# Fitting a nanobody to a ubiquitin-like domain

A surface that mixes greasy side chains with charged ones poses a chemical problem: a binder must cover the former without stripping water from the latter, unless it offers a polar partner in return. The site studied here, on a ubiquitin-like domain-containing protein from *Echinostoma caproni*, was such a surface, built mostly from strands and loops.

Target sequence: MRVFVKRFEIDRREAHVDADATVADLGNEVRKLWQVPPTHQVHVINGDMVMNPSDKLSFYGIRDGSILNVDFTSFN

Starting nanobody (VHH): QVQLVESGGGLVQPGGSLRLSCAASGFTSNNVYIAWFRQAPGKEREGVSWLRLGTGSTTYVDSVKDRFTISRHNANNTVYLQMNMLKPEDTAIYYCAALLSIIRGRYYRRTTYWGQGTQVTVSS

Structure prediction before any mutation:
Amino acid sequence: MRVFVKRFEIDRREAHVDADATVADLGNEVRKLWQVPPTHQVHVINGDMVMNPSDKLSFYGIRDGSILNVDFTSFN
Amino acid sequence: QVQLVESGGGLVQPGGSLRLSCAASGFTSNNVYIAWFRQAPGKEREGVSWLRLGTGSTTYVDSVKDRFTISRHNANNTVYLQMNMLKPEDTAIYYCAALLSIIRGRYYRRTTYWGQGTQVTVSS
């Protein structure tokens, strides 16, 4: 399953995950795509809502070709 | 409050260089991008370059890649855009912007702050 992930209006990248993947699984792909350092948490966002990492993507209706926002925050 | 003040614009010949400065203040965290946008007459404002304060990571649009460099100087809290090999197509008003995000519980908010802009004109 292809999911397009974007940061603001900066850039957009293609992530590949299993159809039964969790939000955390997508977050791990996002971490690889932008080389996010371990000092930062990856957030996967649908509209104005931060998705729960333990949920399946399908719970949010995410399918092949879906577009999601991402953001990175420091733990402190 | 977030404040952005641009400077360094001017008139330059093709092939010349300019350095733009953005004095940025009022951030409560490093979870922010400082960015340069530009708007040519009759065109939409477009992104040029972005710097992530927390990581120092930089991004450029293809049309300025290898000619422009975004950087920062922590002592001044200032972000720079070094523009080399300038072309007439680079003529625009250049804006500094701060792209902030806030996560509160499960809610996500994005806010953009804009400077007033500085004119860059590339002409013989």

Residues are numbered sequentially along each chain, without an antibody numbering scheme. All structures and outcomes were computational predictions, not measurements. Each variant was made from, and compared with, the best design up to that point, called the parent sequence.

## 1. p.Asn31Leu + p.Arg52Lys + p.Leu100Ile

One residue changed in each binding loop. Asn31 in CDR1 had rested against target Thr73, and Leu100 in CDR3 had grazed target Phe8. Arg52 in CDR2 had formed a salt bridge with target Asp71 and a hydrogen bond to the backbone of neighbouring Phe72.

The predicted effect on affinity was strongly detrimental. No reliable binding geometry emerged, so the loss could not be traced to a particular contact or mutation.

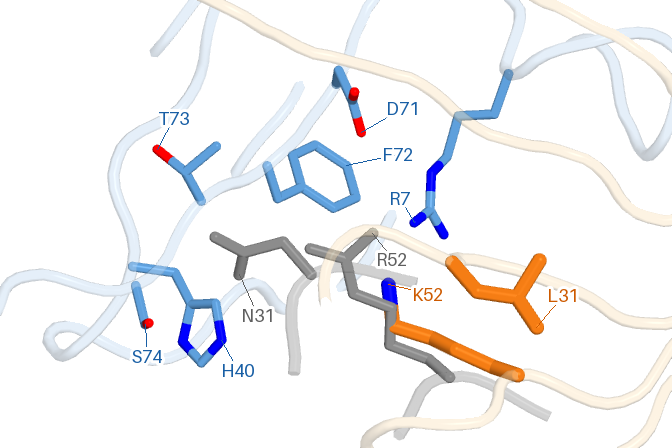
Close-up of p.Arg52Lys and p.Asn31Leu, with old side chains in gray, new ones in orange and target residues, including Asp71, Phe72 and Thr73, in blue. Only one of the repeated predictions is pictured each time, with dashes for its possible hydrogen bonds; only those that persist from model to model count as bonds in the text.

## 2. p.Arg104Thr

Arg104 sat in CDR3 and made no persistent contact with the target.

Once threonine was in the sequence, predicted affinity was much lower, and the binder could not be placed with confidence. The contacts did not explain this, although an effect on loop shape or overall charge was possible.

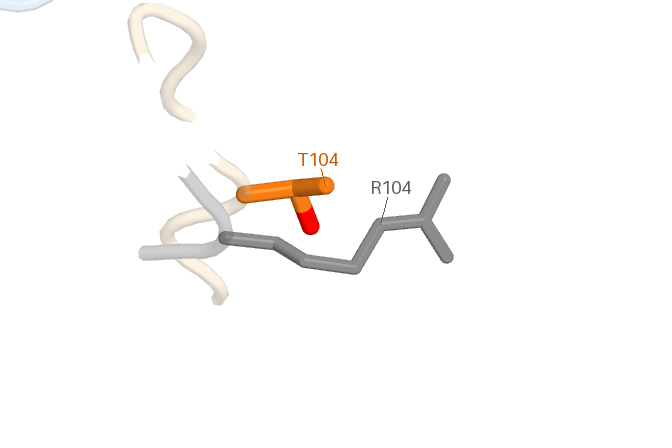
Close-up of p.Arg104Thr, with no target residue near enough to be drawn.

## 3. p.Asn30Ser + p.Gly54Ser + p.Leu100Ile

Asn30 in CDR1 had no regular partner, Gly54 in CDR2 just reached target His40, and Leu100 in CDR3 brushed target Phe8.

Modelled in complex with the target, this variant was seemingly a stronger binder, and it became the parent sequence. Ser30 hydrogen-bonded to target Ser74 and Ser54 to target His40, while Ile100 made no lasting contact. Binder Tyr108 also gained a hydrogen bond to target Asp71, though some packing was lost elsewhere. The small hydroxyl side chains plausibly added polar links without crowding, but none of the mutations was tested alone.

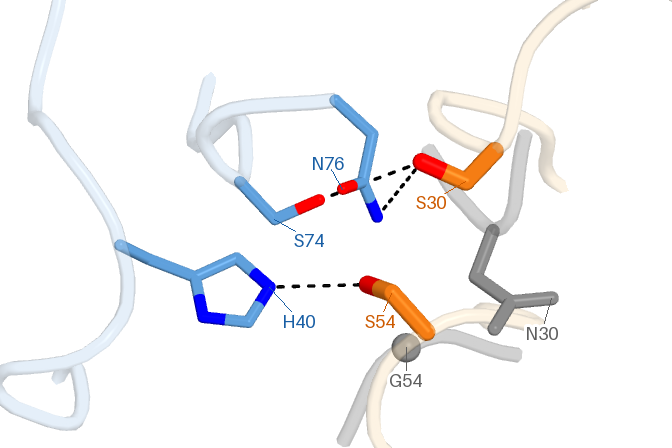
Close-up of p.Gly54Ser and p.Asn30Ser with target His40, Ser74 and Asn76.

## 4. p.Ser30His + p.Asn31Asp + p.Tyr33Gln

All three positions lay in CDR1. Ser30 had hydrogen-bonded to target Ser74, while Asn31 bonded to that residue's backbone and touched target Thr73. Tyr33 had hydrogen-bonded to target Arg7 and leaned on target Ile10.

The binder bearing these mutations was predicted to stick far less well than the parent sequence. It had no dependable pose. Losing an aromatic ring and disturbing the hydrogen bonds were both possible causes.

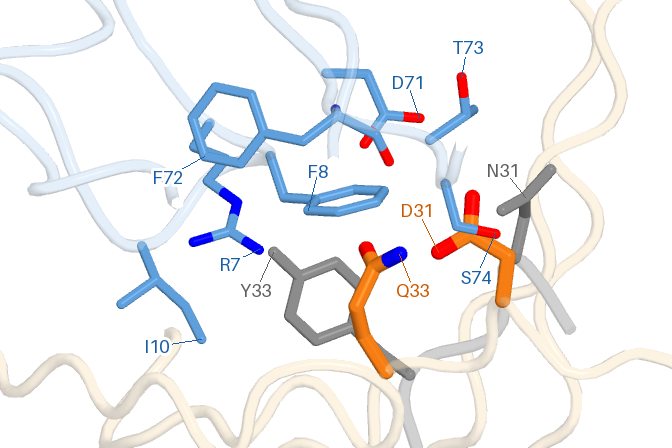
Close-up of p.Asn31Asp and p.Tyr33Gln with target residues including Arg7, Ile10, Thr73 and Ser74.

## 5. p.Tyr107Arg

Tyr107 in CDR3 had lain against Met49 in a target loop.

Computed affinity, relative to the parent sequence, was much lower, and the complex was too uncertain to read. Aromatic rings pair well with methionine's polarizable sulfur, so a flexible, charged arginine may have been a poor substitute.

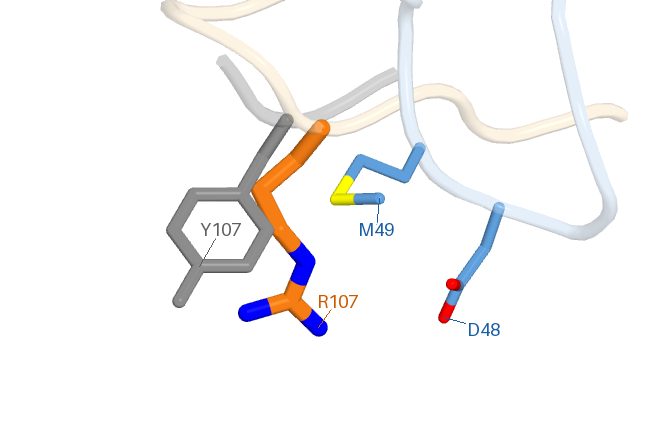
Close-up of p.Tyr107Arg with target Asp48 and Met49.

## 6. p.Arg110Gln

Arg110 in CDR3 had done two jobs, packing against target Phe8 and forming a salt bridge with target Glu9.

The expected effect on affinity was severely detrimental. Gln110 still touched Phe8, but the salt bridge was gone. The binder shifted, and its Asn31 and Thr59 lost hydrogen bonds to target Ser74 and Arg7, respectively. The charge pair had probably helped hold the orientation.

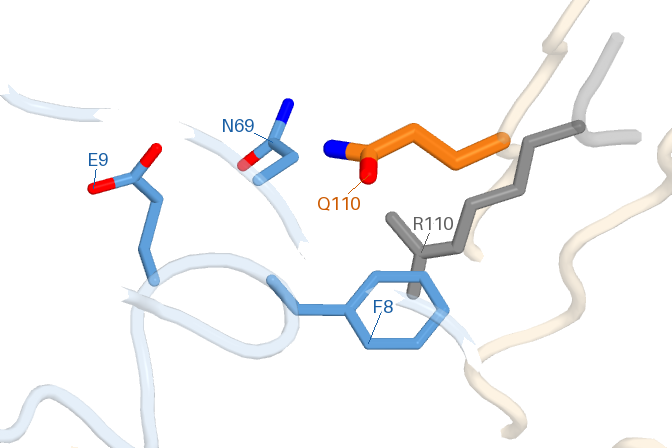
Close-up of p.Arg110Gln with target Phe8, Glu9 and Asn69.

## 7. p.Tyr107Arg + p.Tyr108Arg + p.Arg110Lys

In CDR3, Tyr107 had touched target Met49, and Arg110 had engaged target Phe8 and Glu9. Tyr108 had covered target Phe8, Ile45, Val50 and Asp71, hydrogen-bonding to Asp71 and pairing backbones with target Asp48.

With these mutations in the sequence, predicted affinity was lower. Arg107 formed a salt bridge with target Asp48 and Arg108 with target Asp71, but binder Arg52 lost its own bridge to Asp71. Lys110 retained Phe8 without pairing with Glu9. The new charge pairs apparently did not repay the lost ones and the reduced packing, although the setback was milder than with p.Tyr107Arg alone.

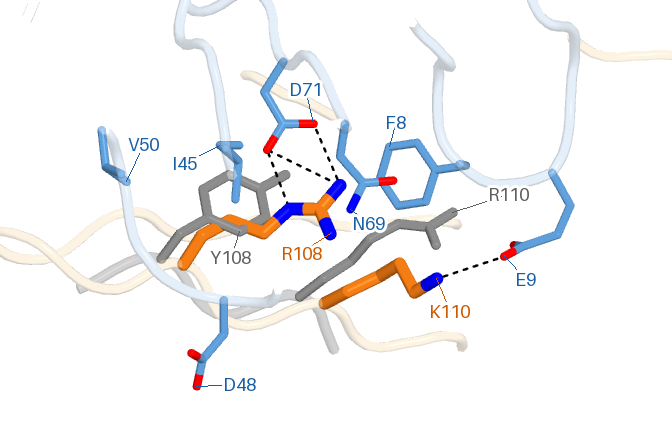
Close-up of p.Tyr108Arg and p.Arg110Lys with target residues including Phe8, Glu9, Ile45 and Asp71.

## 8. p.Arg52Trp

Arg52 in CDR2 had paired with target Asp71 and hydrogen-bonded to the backbone of target Phe72.

In the modelled complex, this variant appeared to be a stronger binder, and it became the parent sequence. Trp52 nestled against target Arg7, Val36 and Phe72, and the pose moved. Binder Asn31 exchanged its earlier contacts for hydrogen bonds to Arg7 and the Phe72 backbone, while binder Tyr33 packed against Arg7 instead of hydrogen-bonding to it.

The broad indole ring probably gained more by burying nonpolar surface than the salt bridge had supplied, since charged groups pay a price for leaving water.

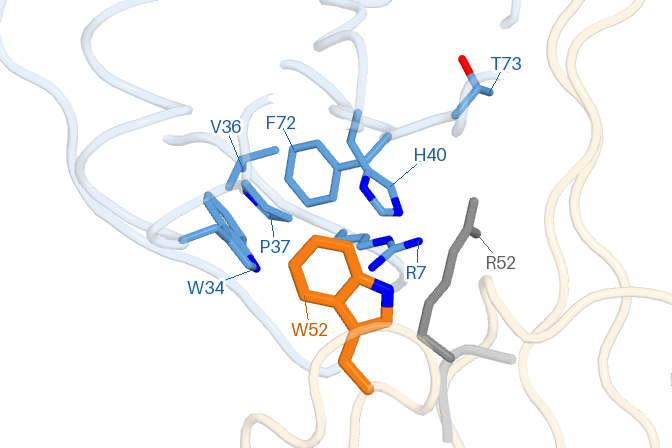
Close-up of p.Arg52Trp with target residues including Arg7, Val36 and Phe72.

## 9. p.Tyr33Arg + p.Leu99Lys + p.Tyr108Trp

In the new parent sequence, Tyr33 lay against target Arg7, Phe8 and Asp11, with hydrogen bonds to target Asp11 and Trp34. Leu99 in CDR3 covered target Phe8 and Ile10. Tyr108 contacted target Ile45, Asp48, Asn69 and Asp71.

This binder was predicted to hold the target far more weakly than the parent sequence. In a shifted pose, Arg33 and Lys99 both formed salt bridges with target Glu9, and Trp108 kept most of the tyrosine's contacts. Placing charges where the binder had covered Phe8 and Ile10 was a plausible cause, though not an isolated one.

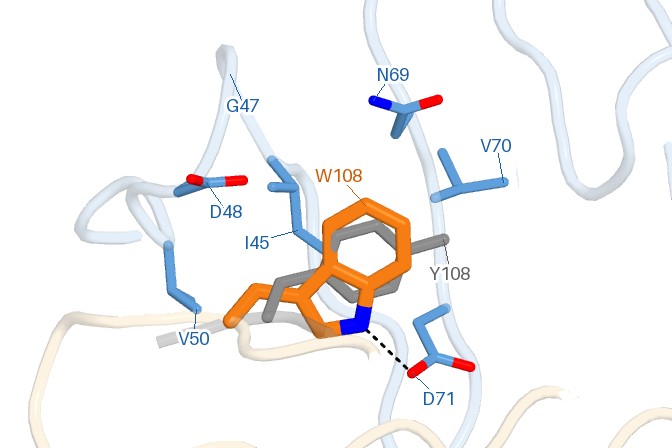
Close-up of p.Tyr108Trp with target residues including Ile45, Asp48, Asn69 and Asp71.

## 10. p.Tyr33Arg + p.Thr55Ser + p.Tyr108Leu

Tyr33 had occupied the patch around target Arg7 and Asp11, and Tyr108 the patch around target Ile45 and Asp71. Thr55 in CDR2 had touched target Pro37.

Against the parent sequence, computed affinity was much lower. No trustworthy pose was found. Removing two aromatic rings may have loosened both patches at once.

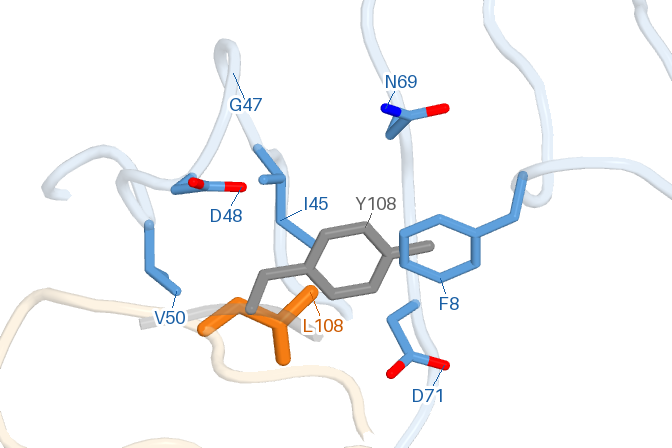
Close-up of p.Tyr108Leu with target residues including Ile45, Asp48, Asn69 and Asp71.

## 11. p.Tyr33Glu + p.Thr55Asn + p.Leu99Ser

Tyr33 had packed against target Arg7, Phe8 and Asp11, Thr55 against target Pro37, and Leu99 against target Phe8 and Ile10.

The modelled effect on affinity was highly detrimental. The binder repositioned, with Glu33 forming a salt bridge to Arg7 but also approaching the negative charge of target Asp71. Asn55 hydrogen-bonded to target Thr39, and Ser99 kept only Phe8. Repulsion and poorer nonpolar cover may have outweighed the new polar links.

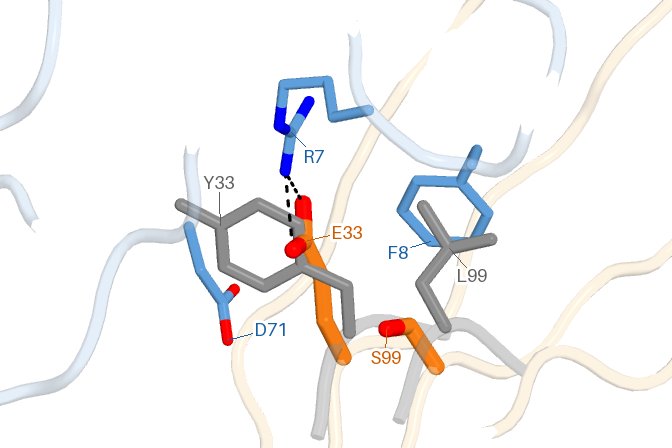
Close-up of p.Tyr33Glu and p.Leu99Ser with target Arg7, Phe8 and Asp71, the old binder laid onto the new pose.

## 12. p.Tyr33Arg + p.Thr59Ser + p.Tyr108Ser

Tyr33 and Tyr108 had made broad contact around target Arg7 and Ile45, respectively, whereas Thr59 in CDR2 only skimmed target Asp11 and Arg13.

Once these mutations were present, expected affinity was much lower, and the binder's placement was uncertain. As in variant 10, loss of both rings was a likely reason, but their contributions could not be separated.

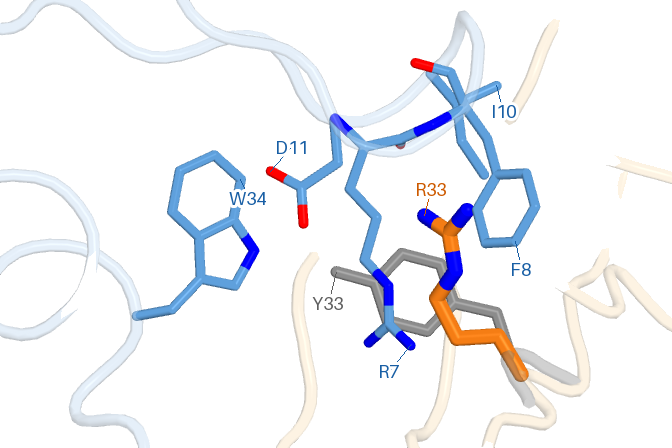
Close-up of p.Tyr33Arg with target Arg7, Phe8, Ile10, Asp11 and Trp34, the variant laid onto the earlier design's pose.

## 13. p.Leu99Gly

This mutation removed the CDR3 side chain that had spanned target Phe8 and Ile10.

Modelled with the target, the variant seemed a far weaker binder. Gly99 scarcely reached Phe8, the pose changed, and binder Asn31 lost its hydrogen bonds to target Arg7 and Phe72. Leucine had probably filled a hydrophobic space that kept neighbouring contacts aligned.

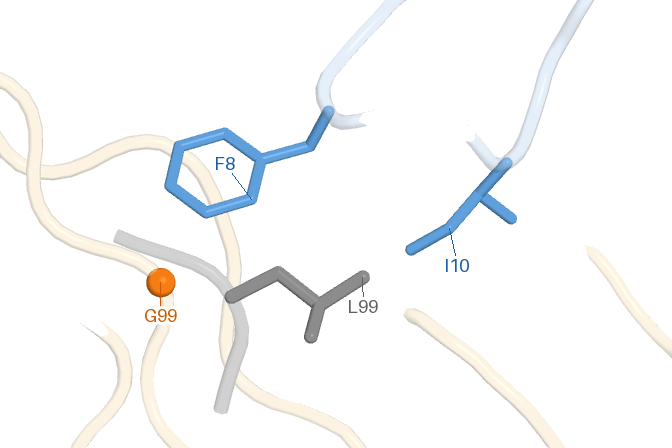
Close-up of p.Leu99Gly with target Phe8 and Ile10.

## 14. p.Leu99Val

Here Leu99, the partner of target Phe8 and Ile10, became a hydrophobic residue one carbon smaller.

The binder bearing valine was predicted to stick far worse than the parent sequence. Val99 made no sustained contact, and in the altered pose binder Tyr33 left target Asp11 and hydrogen-bonded to target Asp71. Hydrophobicity alone was apparently insufficient without leucine's reach and shape.

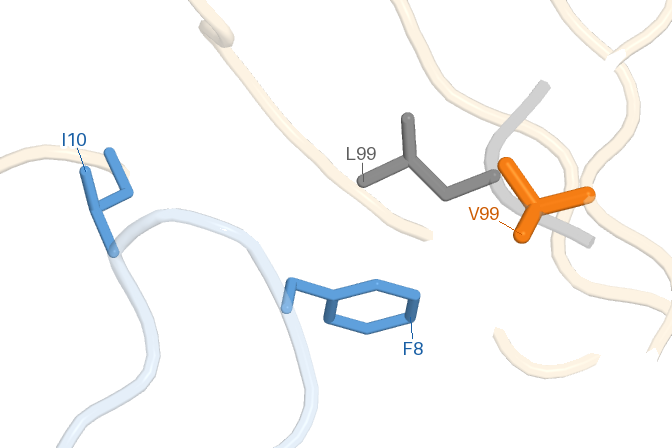
Close-up of p.Leu99Val with target Phe8 and Ile10.

## 15. p.Thr59Asp + p.Leu99Asn + p.Ser101Leu

Thr59 had lightly touched target Asp11 and Arg13, and Leu99 had covered target Phe8 and Ile10. Ser101 in CDR3 had rested on Phe8 and hydrogen-bonded to target Asp71.

Predicted affinity fell far below that of the parent sequence, with no credible pose to inspect. Asparagine made a greasy position polar, and leucine could not supply serine's hydrogen bond; either change, or the added charge, could have contributed.

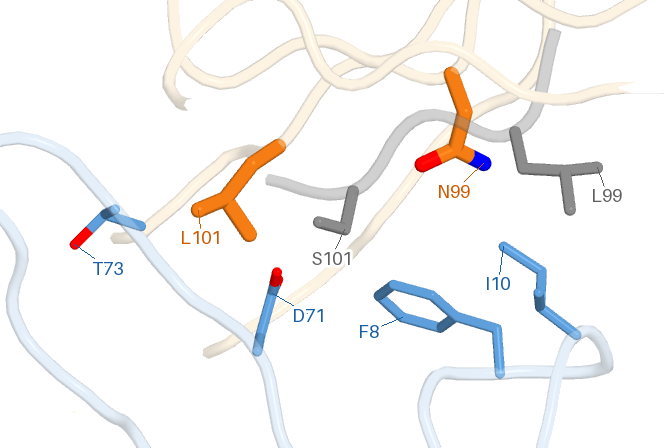
Close-up of p.Ser101Leu and p.Leu99Asn with target Phe8, Ile10, Asp71 and Thr73.

## 16. p.Ala35Gly

Ala35, at the end of CDR1, had made glancing contact with target Ile10.

The computed effect on affinity was detrimental. Gly35 had no stable contact with the target. The missing methyl group may have supported local packing or restrained the backbone.

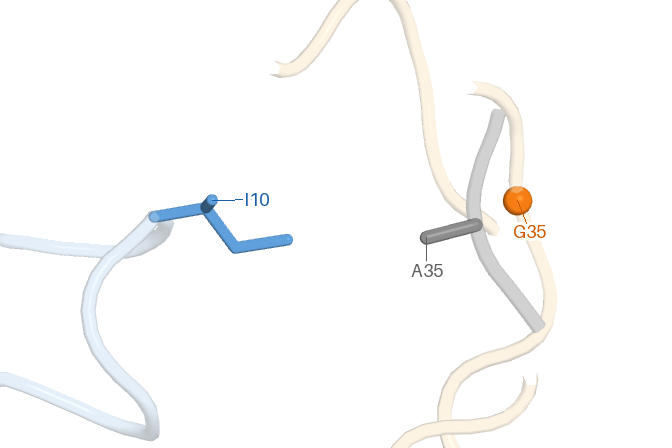
Close-up of p.Ala35Gly with target Ile10.

## The resulting design

Variant 8 was the best overall, carrying p.Asn30Ser + p.Arg52Trp + p.Gly54Ser + p.Leu100Ile. It was predicted to bind far better than the starting nanobody, and its interface was modelled with confidence.

Final sequence: QVQLVESGGGLVQPGGSLRLSCAASGFTSSNVYIAWFRQAPGKEREGVSWLWLSTGSTTYVDSVKDRFTISRHNANNTVYLQMNMLKPEDTAIYYCAALISIIRGRYYRRTTYWGQGTQVTVSS

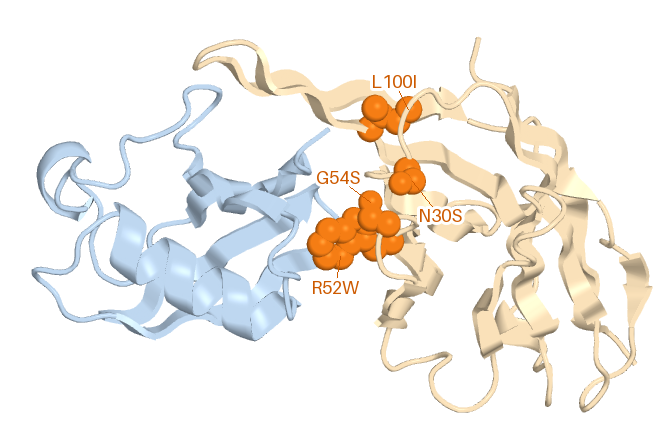
The whole final complex, with the target in pale blue, the binder in pale orange and side chains that differ from the start as orange spheres.

## What this target wants from a binder

The predictions favored broad packing supported by hydrogen bonds. On one side, that meant binder Trp52 against target Arg7, Val36 and Phe72, binder Tyr33 across target Arg7, Phe8 and Asp11, and a full-length leucine at binder position 99 over target Phe8 and Ile10. On the other, it meant aromatic Tyr107 on target Met49 and Tyr108 on target Ile45, with the CDR3 backbone bonded to target Asp48 and Val50.

Among the binder's polar residues, the favored design kept Asn31 for target Arg7 and Phe72, Ser101 for target Asp71, and Arg110 for target Glu9. Serines at binder positions 30 and 54 were supported only as a group with Ile100.

The predictions disfavored shortening binder Leu99 or Ala35, neutralizing Arg110, and replacing Arg104 with threonine, even though it lacked a steady contact. They also disfavored every variant that exchanged an interface tyrosine for a charged residue, including those that gained salt bridges.